# Redesigning a minibinder for cytochrome c

The target is cytochrome c from Alphaproteobacteria.

Target sequence: MKTKLRSLGLAALALTIGGTVMQGVTVAPAGHLVVGQQAQAGTATAEQAQALLARAVAKIKADGQDVAFKAFSDRQGGFIEGELYVFVFDMKGIYLASGGNPALVGMDAIDLKDAEGKALVREMVALAKGKGEGSVDYVWLNRATNKVEHKRSLIQKVGDSIVGVGYYHE

Starting binder sequence: MKYTREEFFAYFAFVAQDWPPEKIEKDFNFLMEKFKNATDEEKLDVLEFFYFVVKQGLAKNKEEAAEYVRKKMGLN

Every structure and outcome here is a computational prediction, not a laboratory measurement.

## F14L

In the binder's first helix, F14 rests against target A115, W140 and V148. What happens when leucine replaces it?

Result: The candidate ranks far worse than the starting design, so F14 stays. Leucine touches target D114, A115 and W140 but misses V148, and the binder shifts. This patch probably suits a broad, flat ring better than a smaller, branched side chain.

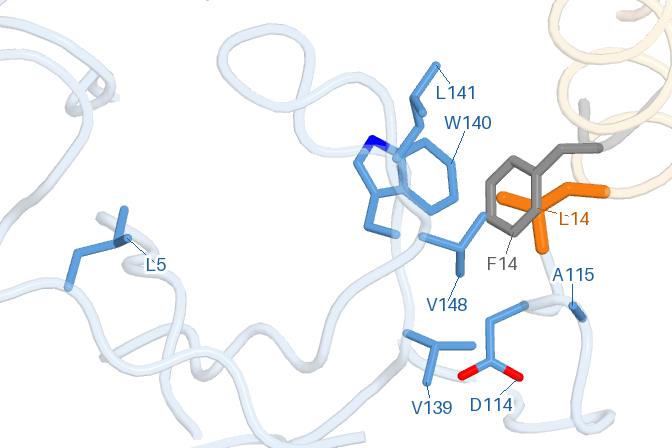
F14L near target A115, W140 and V148, with the old side chain gray, the new one orange and target residues blue. In every panel, a dashed line is a polar contact in that particular model; some don't hold up in repeat predictions, and the text doesn't count them.

## F49L

Binder F49, in helix 3, lies against the nonpolar target residues A103, L104 and M107. How does leucine fare here?

Result: This design is predicted to bind more tightly and becomes the best design so far. L49 keeps the same partners, while binder K72 gains hydrogen bonds to the backbone of target A103 and V105. The smaller side chain may let the neighboring helix settle against the target.

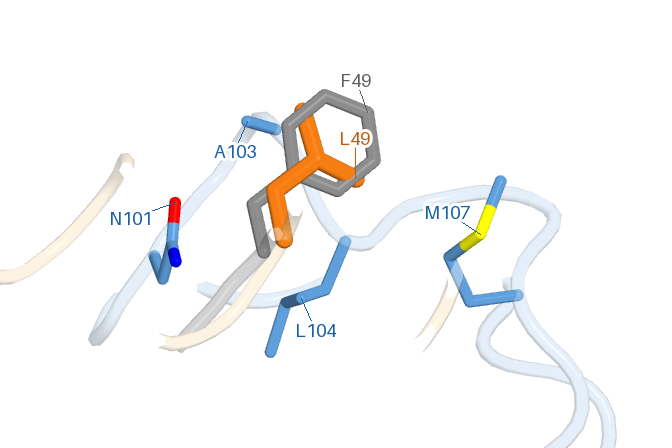
F49L beside target A103, L104 and M107.

## K72I

With F49L carried forward, binder K72 in helix 4 touches target A103 and hydrogen-bonds to the backbone of A103 and V105. What does isoleucine do in its place?

Result: Predicted binding is far weaker, and lysine stays. Isoleucine still touches target A103, but the hydrogen bonds disappear and the binder moves. A hydrocarbon side chain cannot donate such bonds, which likely explains the loss.

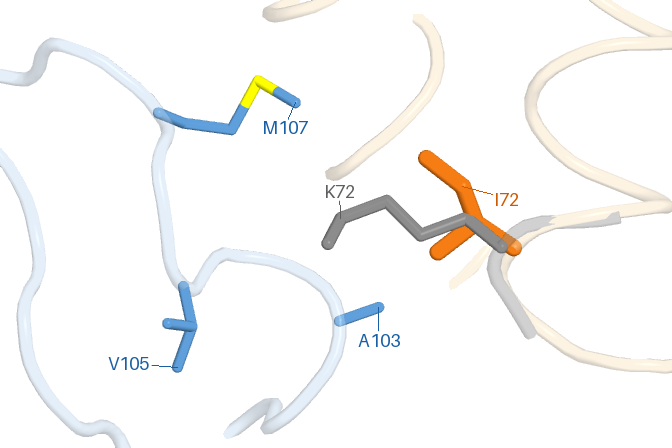
K72I beside target A103, V105 and M107.

## F14Y

In the best design so far, binder F14 contacts target A115, W140, L141 and V148. What comes of adding a hydroxyl by switching to tyrosine?

Result: The ranking is about the same, and the replacement is not kept. Tyrosine preserves most of the packing and adds hydrogen bonds to the backbone of target A115 and V139. The ring seems to matter most; the new bonds may only repay the cost of taking the hydroxyl out of water.

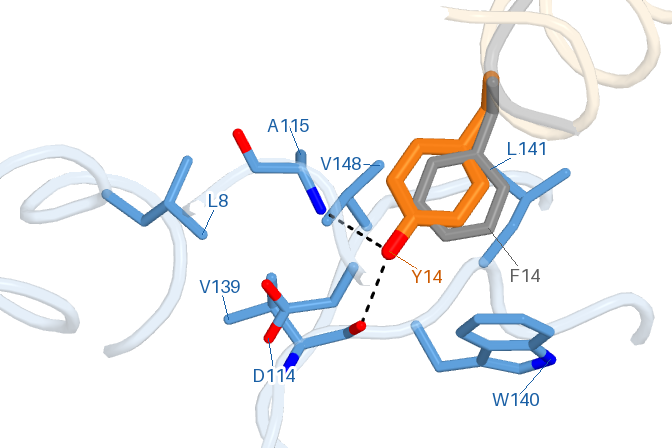
F14Y among target A115, V139, W140 and V148.

## F9P

Binder F9 sits in helix 1 and makes no lasting contact with the target. Does proline there make a difference?

Result: The candidate ranks worse and is set aside. The binder shifts, bringing P9 against target N146, while binder Y3 loses its bond to the target R143 backbone. Proline lacks the backbone hydrogen that helices rely on, so it may distort this segment.

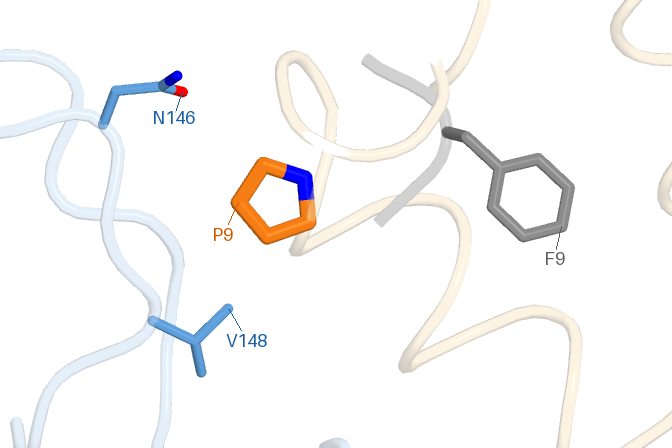
F9P near target N146 and V148, with the old binder overlaid on the new pose.

## F52V

From helix 3, binder F52 spans target L104, M107, D108 and A109. How does the more compact valine compare?

Result: It is predicted to bind far more weakly, so F52 remains. Of those partners, valine reaches only M107. The site probably needs a side chain large enough to cover it, beyond simply being nonpolar.

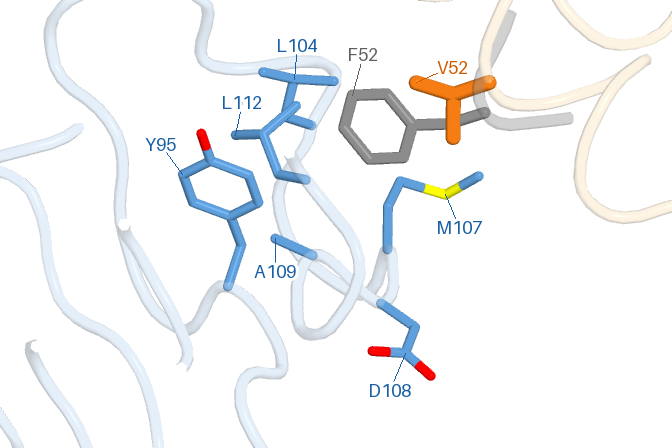
F52V among target L104, M107, D108 and A109.

## W19Q

W19 lies in a binder loop with no consistent partner on the target. What follows when polar glutamine takes its place?

Result: This candidate ranks far worse and is dropped. Glutamine has no consistent partner either, but the binder shifts, and its E7 and E41 lose their packing against target N146 and R75, respectively. Contacts at position 19 do not explain this; tryptophan may support the binder's own fold.

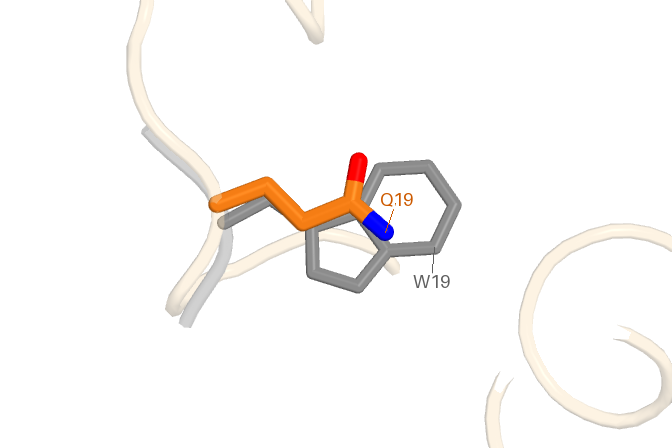
W19Q with the old binder overlaid on the new pose and no target residue near enough to draw.

## Y3T

Binder Y3, in the opening loop, hydrogen-bonds to the target R143 backbone and to target N146, which it also leans against. What changes with threonine?

Result: Binding is predicted to weaken, and Y3 is retained. Threonine only grazes target N146 and makes neither bond. It also carries a hydroxyl, but apparently on too short a side chain.

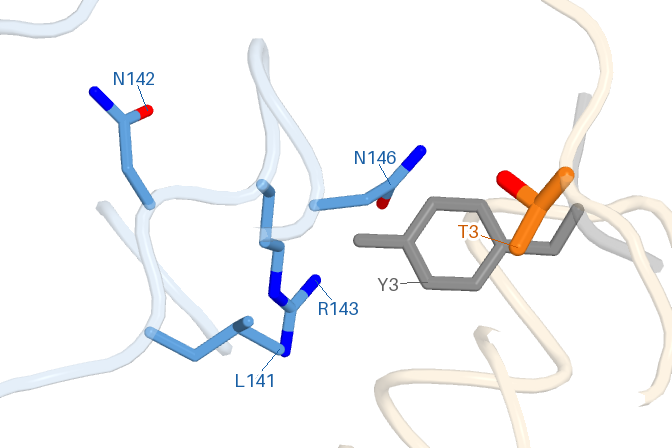
Y3T near target R143 and N146.

## E41R

In helix 3, binder E41 lies against target R75 and forms a salt bridge with it. What is the effect of reversing the charge with arginine?

Result: Predicted binding is essentially unchanged, and E41 stays. Arginine still touches target R75, although its positive charge is now close to both R75 and R143. The salt bridge may contribute little, perhaps because water screens the charges.

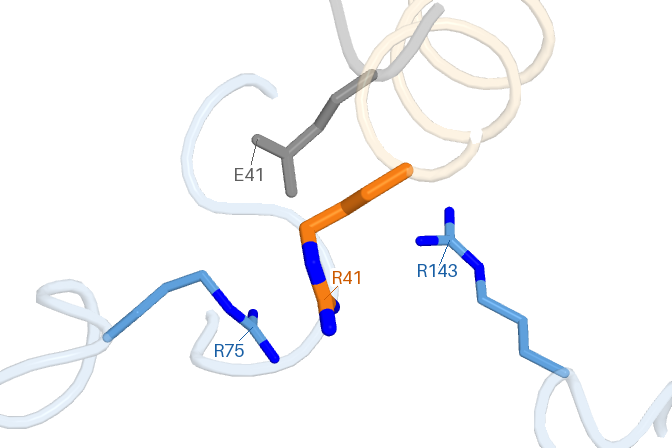
E41R beside target R75 and R143.

## E41L

Leucine offers an uncharged replacement for binder E41, the salt-bridge partner of target R75. How does this candidate rank?

Result: It comes out about level with the best design so far and is not adopted. Leucine also rests against target R75. Since negative, positive and neutral side chains perform alike, charge appears unimportant at this position.

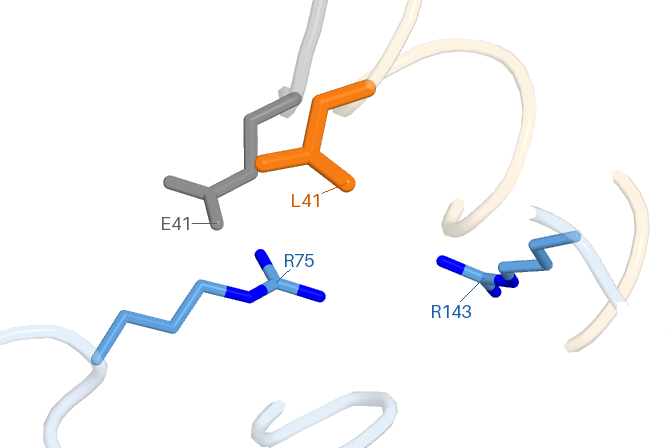
E41L beside target R75 and R143.

## F9D

Binder F9, which has no regular target contact, now becomes aspartate. How does helix 1 take a small, charged residue?

Result: The ranking hardly moves, so F9 is left in place. Aspartate likewise finds no regular partner. This suggests that proline's earlier penalty came from its effect on the backbone more than from removing the ring.

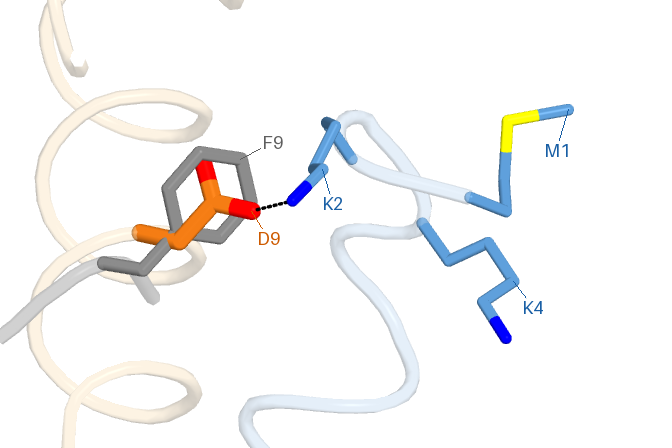
F9D with target M1, K2 and K4.

## Q56V

Binder Q56, in helix 3, touches target D108 and hydrogen-bonds to its backbone. What happens with valine here?

Result: The design ranks far worse, and valine is discarded. It still touches target D108 but cannot make the side-chain hydrogen bond. That loss is the likely cause, though valine's modest helix preference could add to it.

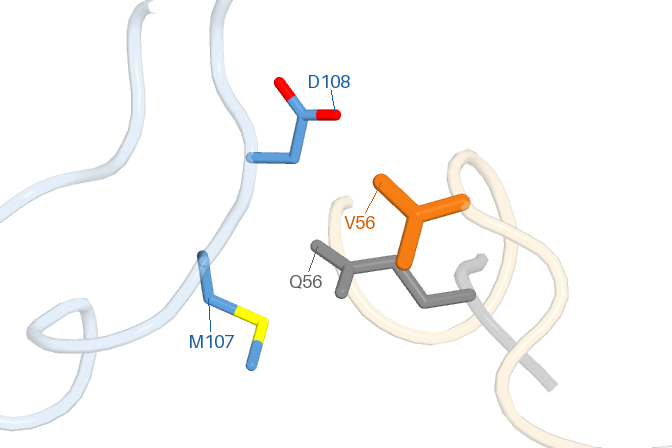
Q56V beside target M107 and D108.

## E7Y

In helix 1, binder E7 both touches and hydrogen-bonds to target N146. How does tyrosine compare?

Result: Weaker binding is predicted, so E7 remains. Tyrosine touches target N146 without the hydrogen bond, the pose changes, and binder Y3 no longer packs against N146. The bulky ring may disturb the arrangement around that residue.

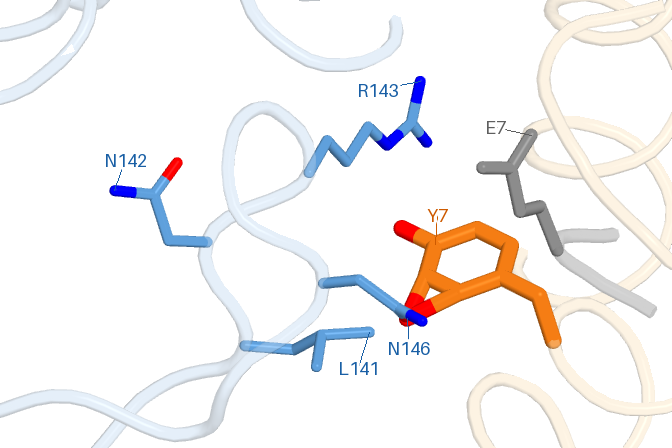
E7Y near target R143 and N146.

## K72F

Binder K72 hydrogen-bonds to the backbone of target A103 and V105 while resting against A103. What does an aromatic phenylalanine bring?

Result: This candidate is expected to bind far more weakly and is not kept. The ring touches target A103 but forms neither bond, and binder L49 loses contact with target L104. As with isoleucine, packing seems unable to substitute for lysine's polar tip.

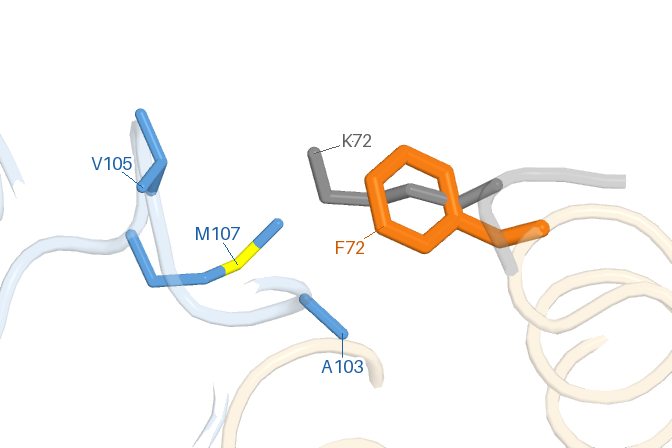
K72F beside target A103, V105 and M107.

## Q56N

Binder Q56 uses its amide to hydrogen-bond to the target D108 backbone. What if asparagine, one carbon shorter, replaces it?

Result: The candidate ranks better, and Q56N joins F49L in the best design so far. N56 keeps both the bond and the packing, while binder Q17 and E48 gain contacts with target A115 and L104, respectively. The shorter amide may make the same bond with less flexibility to give up.

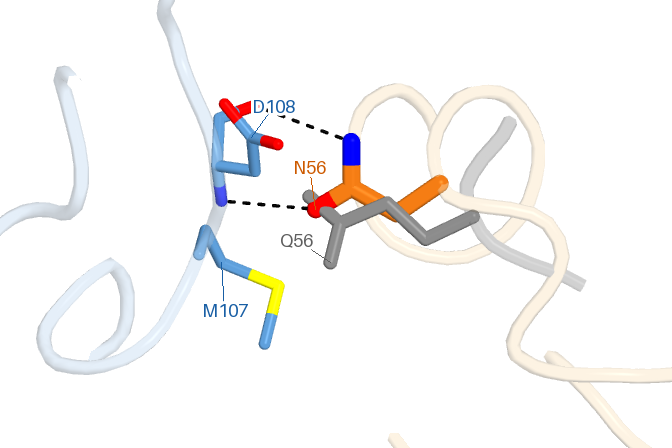
Q56N beside target M107 and D108.

## K72R

In the updated design, binder K72 touches target A103 and M107 and still bonds to the backbone of A103 and V105. How does arginine, also positive, fare?

Result: It ranks worse, so lysine is retained. Arginine preserves the hydrogen bonds but loses contact with target M107. Its larger, flat tip probably fits less well, suggesting that shape matters alongside hydrogen bonding.

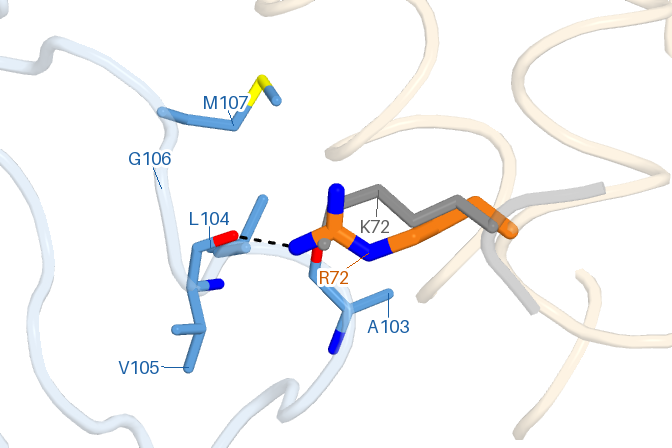
K72R among target A103, V105 and M107.

## K72L

Next, leucine replaces binder K72, which bonds to the target backbone at A103 and V105 and lies against A103 and M107. What is the effect?

Result: Modelled binding is far weaker, and K72 stays. Leucine only brushes target M107, and binder L49, Y68 and M73 lose contacts with target L104, M107 and A103, respectively. Lysine's bonds may hold this whole region in place.

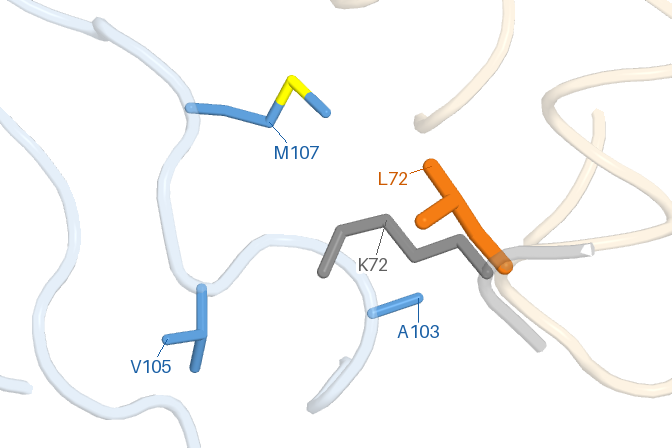
K72L beside target A103, V105 and M107.

## K55R

Binder K55, in helix 3, makes only glancing contact with target D111. Does arginine change the picture?

Result: The two designs rank about equally, and K55 is kept. Arginine also just skims target D111, so neither side chain appears placed to form a useful salt bridge.

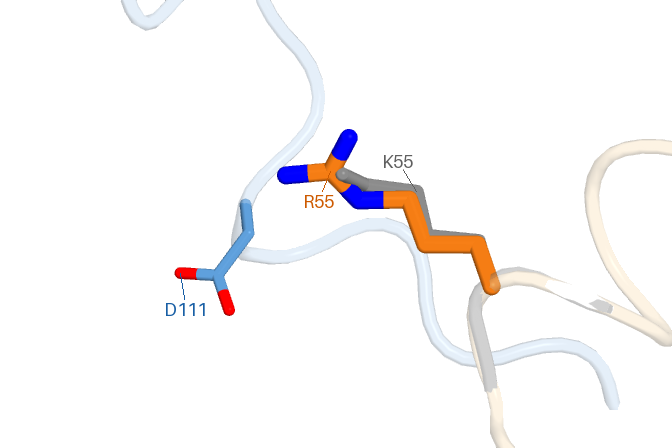
K55R near target D111, with the old binder overlaid on the new pose.

## The design with F49L and Q56N

The best design overall carries F49L and Q56N. It ranks far better than the start, and its interface is predicted with confidence.

Final binder sequence: MKYTREEFFAYFAFVAQDWPPEKIEKDFNFLMEKFKNATDEEKLDVLELFYFVVKNGLAKNKEEAAEYVRKKMGLN

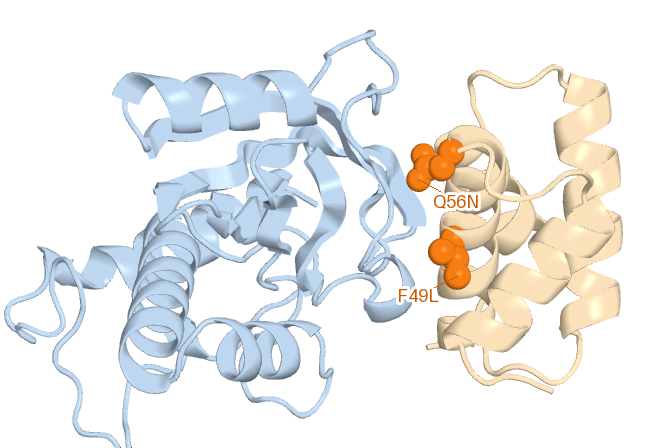
The whole final complex, with the target pale blue, the binder pale orange and the side chains changed by F49L and Q56N as orange spheres.

## What this target wants from a binder

The predictions favor nonpolar side chains sized to two target patches. Around target W140, L141 and V148, binder position 14 does best with an aromatic ring, either phenylalanine or tyrosine. Around target A103, L104 and M107, they favor a large phenylalanine at binder position 52 but the smaller leucine at 49.

They also favor hydrogen bonds to the target's backbone from side chains of suitable reach: binder Y3 to target R143, an amide at 56 (preferably asparagine) to target D108, and binder K72 to target A103 and V105. Glutamate is preferred over tyrosine at binder position 7, beside target N146. Binder Y11, D45 and E48 engage target R143, the acidic pair through salt bridges, though no candidate tests their contribution.

The replacements to avoid, according to the predictions, are those that shrink binder positions 3, 14 or 52, put nonpolar side chains at 56 or 72, swap K72 for arginine, or place proline at 9. Binder W19 is worth keeping despite having no regular target contact. There is more freedom at binder position 41, and aspartate at 9 or arginine at 55 leaves predicted binding about the same.